Scientist: A phenylalanine on one strand stands out in this lysine-rich site. The target is an integrase DNA-binding domain-containing protein from Enterobacteriaceae, and the binder is a nanobody.

Target: MGPTTKGPKTEGPKMAKIAKKLTDTEIKSTKPADKEINLFDGDGLILRIAPLSKRGKKNWYFRYAVPVTKKRTKVSLGTYPHLTLARARALRDEYLSLLANGIDPDLLPVD

Starting binder: QVQLVESGGGLVQPGRSLRLSCAASGYDGIFGTMAWYRQAPGKQRELVASIFFGGSTNYADSVKGRFTISRDNGKNTVYLQMNSLKPEDTAVYYCNVPGSDYWGQGTQVTVSS

Backbone model:
């Protein structure tokens, strides 16, 4: 008989109890490298820091599973600091609400 | 496709040392933070140590001075040097990228006479 769970992933999928959340200090102090750096805030929110070759631009993404297909995908939310950490979190929370209702955020009508 | 694989666990006597390693594969980037968690039988999972890309570290009070987290620059490889091991350190040790759903399958560490 295996363990009672499949490890900590099944007990804490969103890491709410011990989740490390980004701070503005961490975002500002992270210098670009020769590869992309990904800073995770939890619940699908990621800040990607481009390589030096692409001038280290900082872009927010929301990574999620498409409701129907369950395929993992991502949607761009905007650039840091124009889209602040607080606003990126608010938008991620809106998208989580849409997903809870079966709506793919990437497929919302333009009008 | 992203896999975190831990290694270096085992059975050791109190006072001895172990070095755990974790390597990520299937990921085209550098994780900002990497961490070690542990879960003992009948207990909740707890953070042991974390390390940020810039080198700053954080430790649980129970392991400060005995454990050292480190990482390779520019890679997604993290290590945990565990010195002066105690029976209370017995647990499955998991590698994790905090804020993500990326977890290793764990490596067992048993400290027993």

Colleague: That is the target's Phe40, which the binder's Phe31, Val97 and Ser100 touch. Numbering runs sequentially along each chain, without an antibody scheme. Every structure and every verdict on binding here is computed, not measured.

Scientist: The binder's Phe53 in CDR2 rests on the target's Ile37, and Asp101 in CDR3 forms a salt bridge with its Arg72. Does Phe53Val/Asp101Ala leave binding unchanged?

Colleague: Yes, it is predicted to stay about the same, so the starting design remains the incumbent. Val53 only grazes the target and Ala101 has no lasting contact. A new bridge from the binder's Asp28 to the target's Lys35 may compensate.

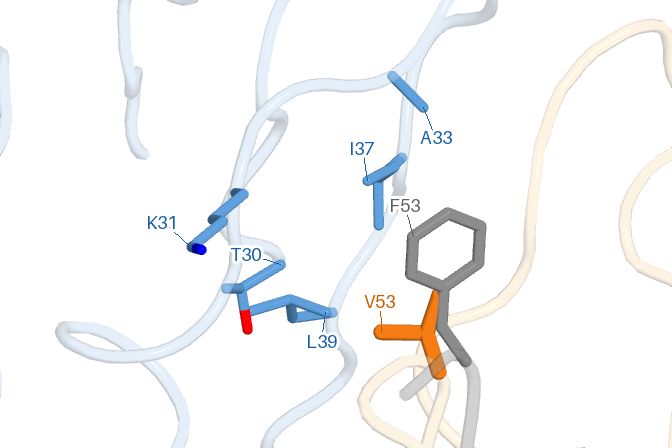
Phe53Val near the target's Thr30, Ile37 and Leu39, with the old side chain gray, the new one orange and target residues blue. Throughout, dashed lines are the polar contacts of just the one model drawn; the text follows the consensus of the predictions, so the two can differ.

Scientist: Phe31 in CDR1 lies against the target's Phe40. If the binder carried Phe31Asp, would binding get stronger?

Colleague: No, it is predicted to weaken sharply, and no reliable pose emerges. A charged carboxylate is probably a poor partner for that aromatic ring.

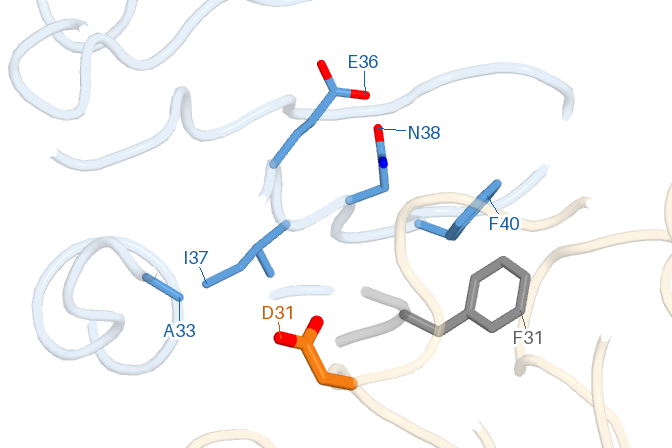
Phe31Asp, overlaid on the earlier pose, near the target's Asn38 and Phe40.

Scientist: Phe52 in CDR2 touches the target's Glu26 and Leu39. Explain what Phe52Met does.

Colleague: It leaves predicted binding roughly unchanged and is not kept. Met52 retains only Glu26, and the binder's Asp101 loses its bridge. The binder's Thr33 gains a hydrogen bond to Glu26, perhaps offsetting those losses.

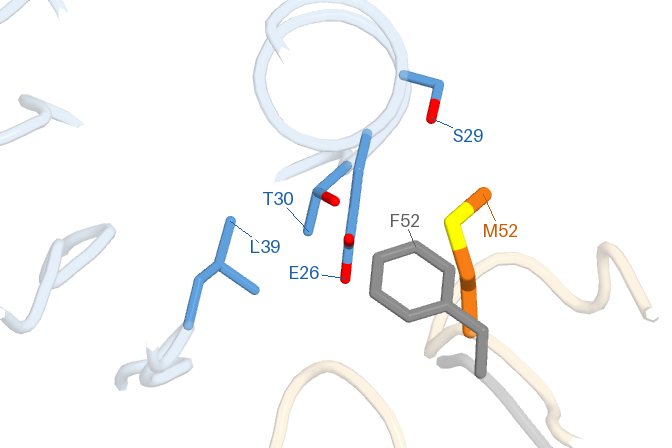
Phe52Met beside the target's Glu26 and Leu39.

Scientist: Back to Asp101, paired with the target's Arg72. Is Asp101Glu an upgrade or a downgrade?

Colleague: A predicted upgrade, and the new incumbent. Glu101 bridges to both Arg63 and Arg72 on the target. The extra methylene probably lets the same charge reach the second arginine.

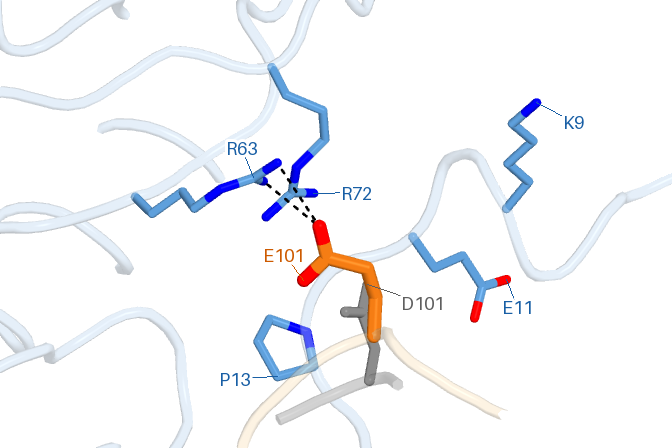
Asp101Glu with the target's Arg63 and Arg72.

Scientist: In CDR3, Gly99 skims the target's Phe40, Gly42 and Asp43, while Ser100 sits on Phe40. Does Gly99Phe/Ser100Thr leave binding unchanged?

Colleague: No, predicted binding goes up, and both mutations join Glu101 in the incumbent. Phe99 nestles against the target's Ala19, Lys20, Lys21, Phe40, Asp41 and Gly42, and Thr100 stays on Phe40. The binder's Leu47 and Pro98 also gain the target's Lys17 and Ala19, respectively. The ring plausibly fills vacant space, though this pair alone cannot assign the credit.

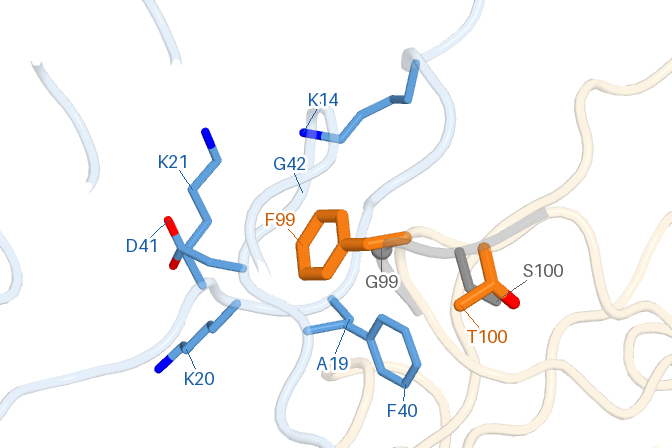
Gly99Phe/Ser100Thr among the target's Ala19, Lys20, Lys21 and Phe40.

Scientist: Gly32 in CDR1 makes a backbone hydrogen bond with the target's Asn38, and Ser56 in CDR2 brushes its Glu26. Would Gly32Leu/Ser56Thr strengthen binding?

Colleague: No, the prediction is far weaker, with no dependable pose. Leucine may crowd the closely paired backbones, but Thr56 could contribute too.

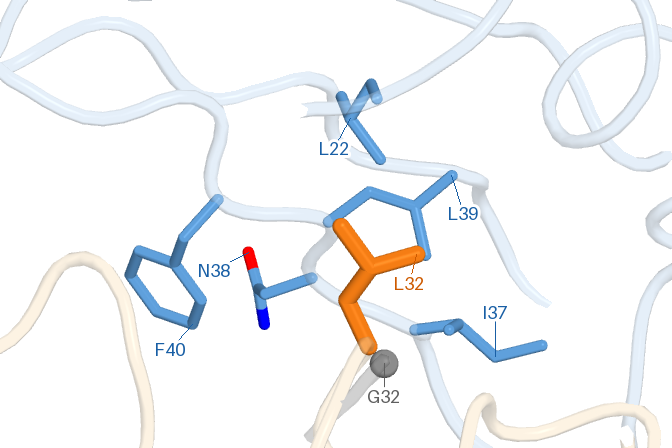
Gly32Leu, overlaid on the earlier pose, near the target's Ile37, Asn38 and Leu39.

Scientist: The binder's Phe99 spans the target's Ala19 to Lys21 and Phe40 to Gly42. Explain what Phe99Gly does.

Colleague: It impairs predicted binding. Gly99 hardly reaches Phe40 and Gly42, and the pose moves. The binder's Pro98 leaves the target's Ala19, and its framework Tyr37 loses a hydrogen bond to that residue's backbone. Since Thr100 remains, this isolates the value of the ring, which seems to brace both stretches of the target.

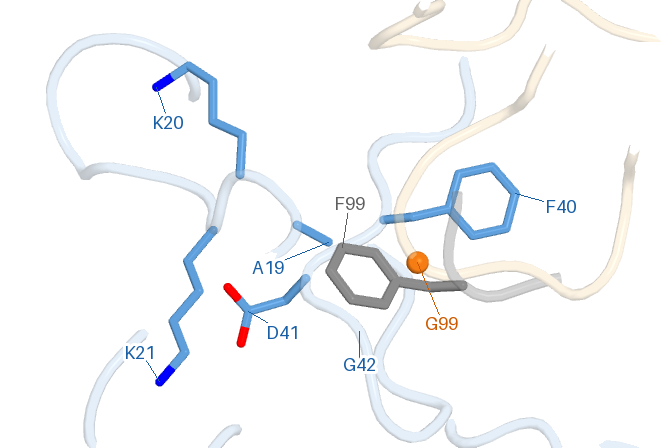
Phe99Gly facing the target's Ala19 to Lys21 and Phe40 to Gly42.

Scientist: Val97 in CDR3 contacts the target's Phe40. Is Val97Tyr an upgrade or a downgrade?

Colleague: A predicted downgrade. Tyr97 finds no stable contact, and the binder's Tyr37 loses its hydrogen bond, although Asp28 gains a bridge to the target's Lys35. Tyrosine is probably too large for valine's place.

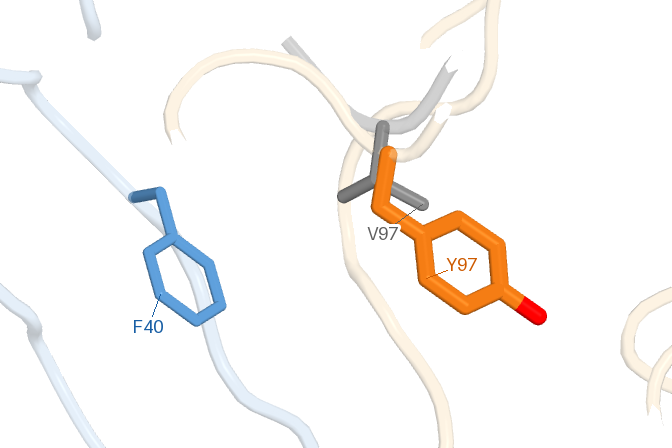
Val97Tyr beside the target's Phe40.

Scientist: Ile30 in CDR1 touches the target's Lys35 and Ile37 and pairs with the backbone of Glu36 and Asn38. Phe99 still spans its two stretches. Does Ile30Thr/Phe99Leu leave binding unchanged?

Colleague: No, predicted binding drops steeply and the binder shifts. Thr30 keeps the backbone bonds but loses the side-chain packing, while Leu99 holds only the target's Lys21, Asp41 and Gly42. Both mutations shed nonpolar contact, so either could be responsible.

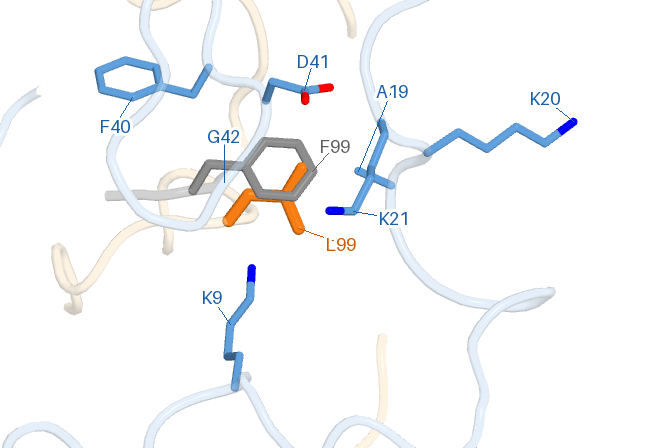
Phe99Leu near the target's Lys21, Phe40, Asp41 and Gly42.

Scientist: Thr100 leans on the target's Phe40. If the binder carried Thr100Phe, would binding get stronger?

Colleague: No, it is expected to weaken greatly. Phe100 touches the target's Phe40 and Arg63, but the binder's Phe99 loses Lys20 and Lys21, and Tyr37 loses its hydrogen bond. The added bulk apparently unseats its neighbor.

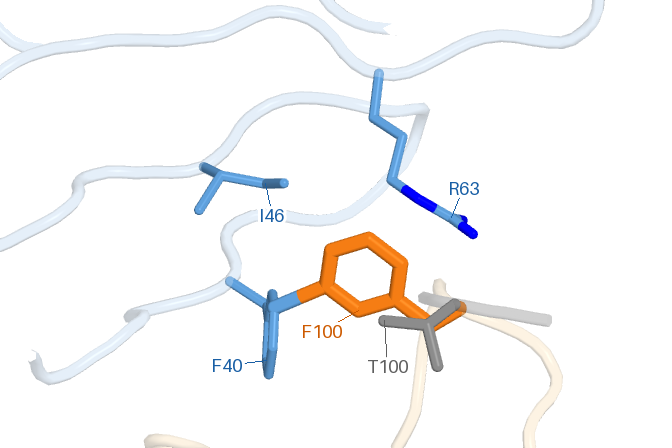
Thr100Phe near the target's Phe40 and Arg63.

Scientist: The binder's Phe52 rests on the target's Glu26 and Leu39, and Glu101 now bridges only to Arg63. Explain what Phe52Asn/Glu101Trp does.

Colleague: It lowers predicted binding. Asn52 keeps just Glu26, and Trp101 trades the bridge for contact with the target's Lys6 and Arg72. The lost charge pair may matter, but Asn52's share cannot be separated.

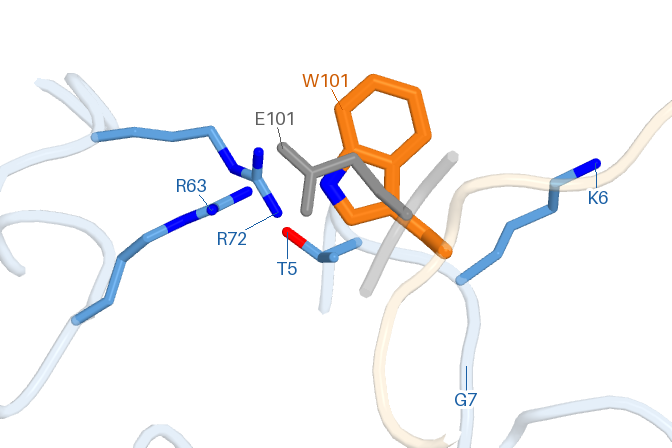
Glu101Trp near the target's Lys6, Arg63 and Arg72.

Scientist: Take Phe52, on the target's Glu26 and Leu39, together with Phe99, on the patch around Lys21 and Phe40. Is Phe52Ser/Phe99Gly an upgrade or a downgrade?

Colleague: A downgrade in the predictions. Both new residues make only glancing contact, the pose changes, and the binder's Leu47 leaves the target's Lys17. Phe99Gly is costly by itself, so this says little about serine.

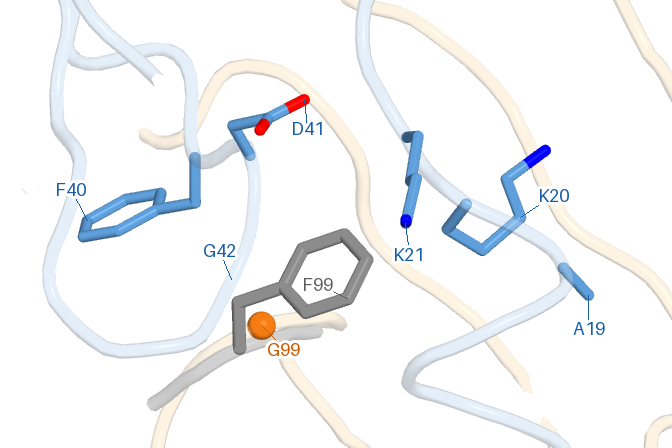
Phe99Gly with the target's Ala19, Lys21, Phe40 and Gly42.

Scientist: In CDR3, Val97 meets the target's Phe40 and Pro98 its Ala19. Does Val97Gly/Pro98Ala leave binding unchanged?

Colleague: No, computed binding falls a long way. Gly97 scarcely touches Phe40, and Ala98 contacts Phe40 instead of Ala19. Losing both a branched side chain and a rigid proline may loosen the loop.

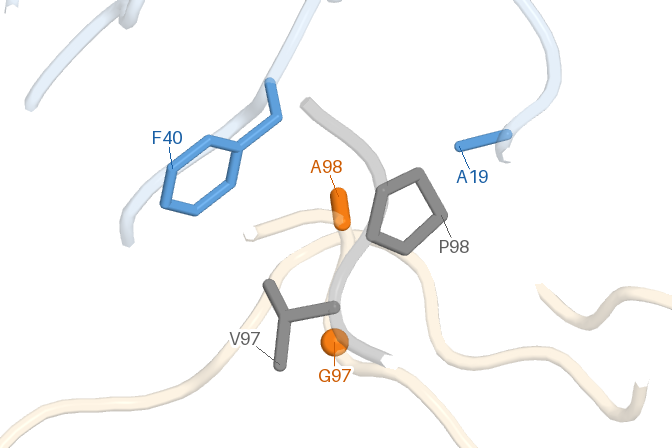
Val97Gly/Pro98Ala near the target's Ala19 and Phe40.

Scientist: Gly29 in CDR1 just brushes the target's Glu36. Would Gly29Ala make binding stronger?

Colleague: No, it is predicted to be much weaker, without a credible pose. The contacts don't explain this. The loop may need a backbone shape that glycine adopts more easily.

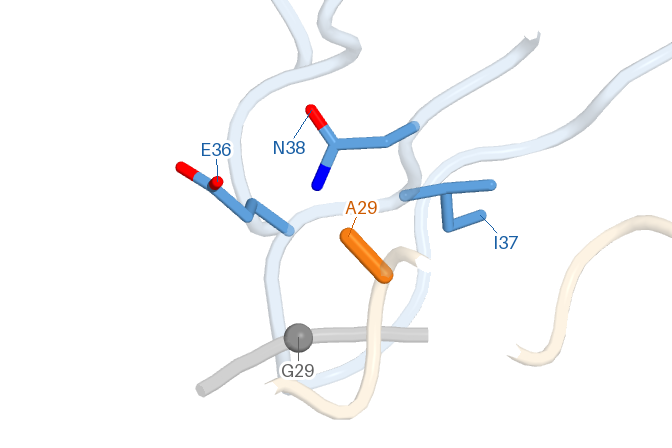
Gly29Ala, overlaid on the earlier pose, near the target's Glu36, Ile37 and Asn38.

Scientist: The binder's Gly32 pairs with the backbone of the target's Asn38, and Phe52 covers Glu26 and Leu39. Explain what Gly32Asn/Phe52Leu does.

Colleague: It severely impairs predicted binding. Asn32 keeps the backbone bond, hydrogen bonds to the target's Glu26 and touches Ile37 and Leu39. Leu52 keeps only Glu26, and the binder's Tyr37 loses its hydrogen bond. Despite the added contacts, a side chain at 32 may disturb the fit, though neither mutation is isolated.

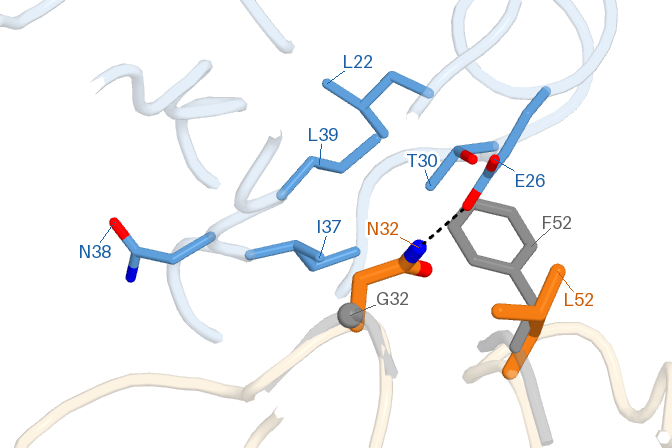
Gly32Asn/Phe52Leu near the target's Glu26, Ile37, Asn38 and Leu39.

Scientist: The binder's Phe31 sits against the target's Phe40. Is Phe31Tyr an upgrade or a downgrade?

Colleague: Neither: it is a predicted sideways move, and the incumbent stands. Tyr31 still meets Phe40, and the binder's Tyr27 gains a hydrogen bond to the target's Glu36. Given the aspartate result, the ring seems to be what counts.

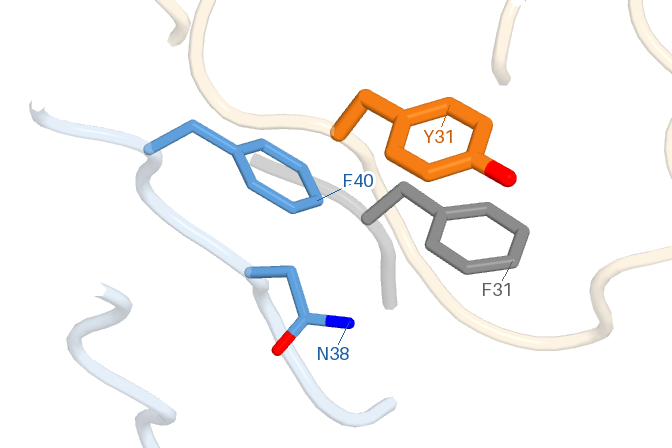
Phe31Tyr beside the target's Asn38 and Phe40.

Scientist: Which candidate is best overall?

Colleague: The one carrying Gly99Phe/Ser100Thr/Asp101Glu. It is predicted to bind better than the starting design, with a confidently modelled interface.

Final binder: QVQLVESGGGLVQPGRSLRLSCAASGYDGIFGTMAWYRQAPGKQRELVASIFFGGSTNYADSVKGRFTISRDNGKNTVYLQMNSLKPEDTAVYYCNVPFTEYWGQGTQVTVSS

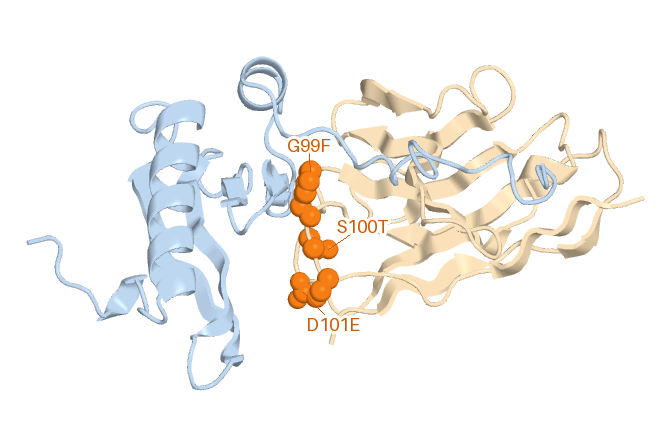
The final complex, with the target pale blue, the binder pale orange and side chains that differ from the start as orange spheres.

Scientist: So what does this target want from a binder?

Colleague: The predictions favor surrounding its Phe40 with an aromatic ring at binder position 31, compact side chains at 97 and 100, and phenylalanine at 99, which also reaches the target's Ala19 to Lys21. Glutamate at 101 suits the target's Arg63. In CDR1, they favor Gly29 and backbone pairing with the target's Glu36 and Asn38 through Ile30 and Gly32. Those two residues and Pro98 look worth keeping, though they change only in paired mutations. CDR2 seems more tolerant, accepting methionine at 52. The predictions argue against aspartate at 31, large rings at 97 or 100, and stripping the ring from 99.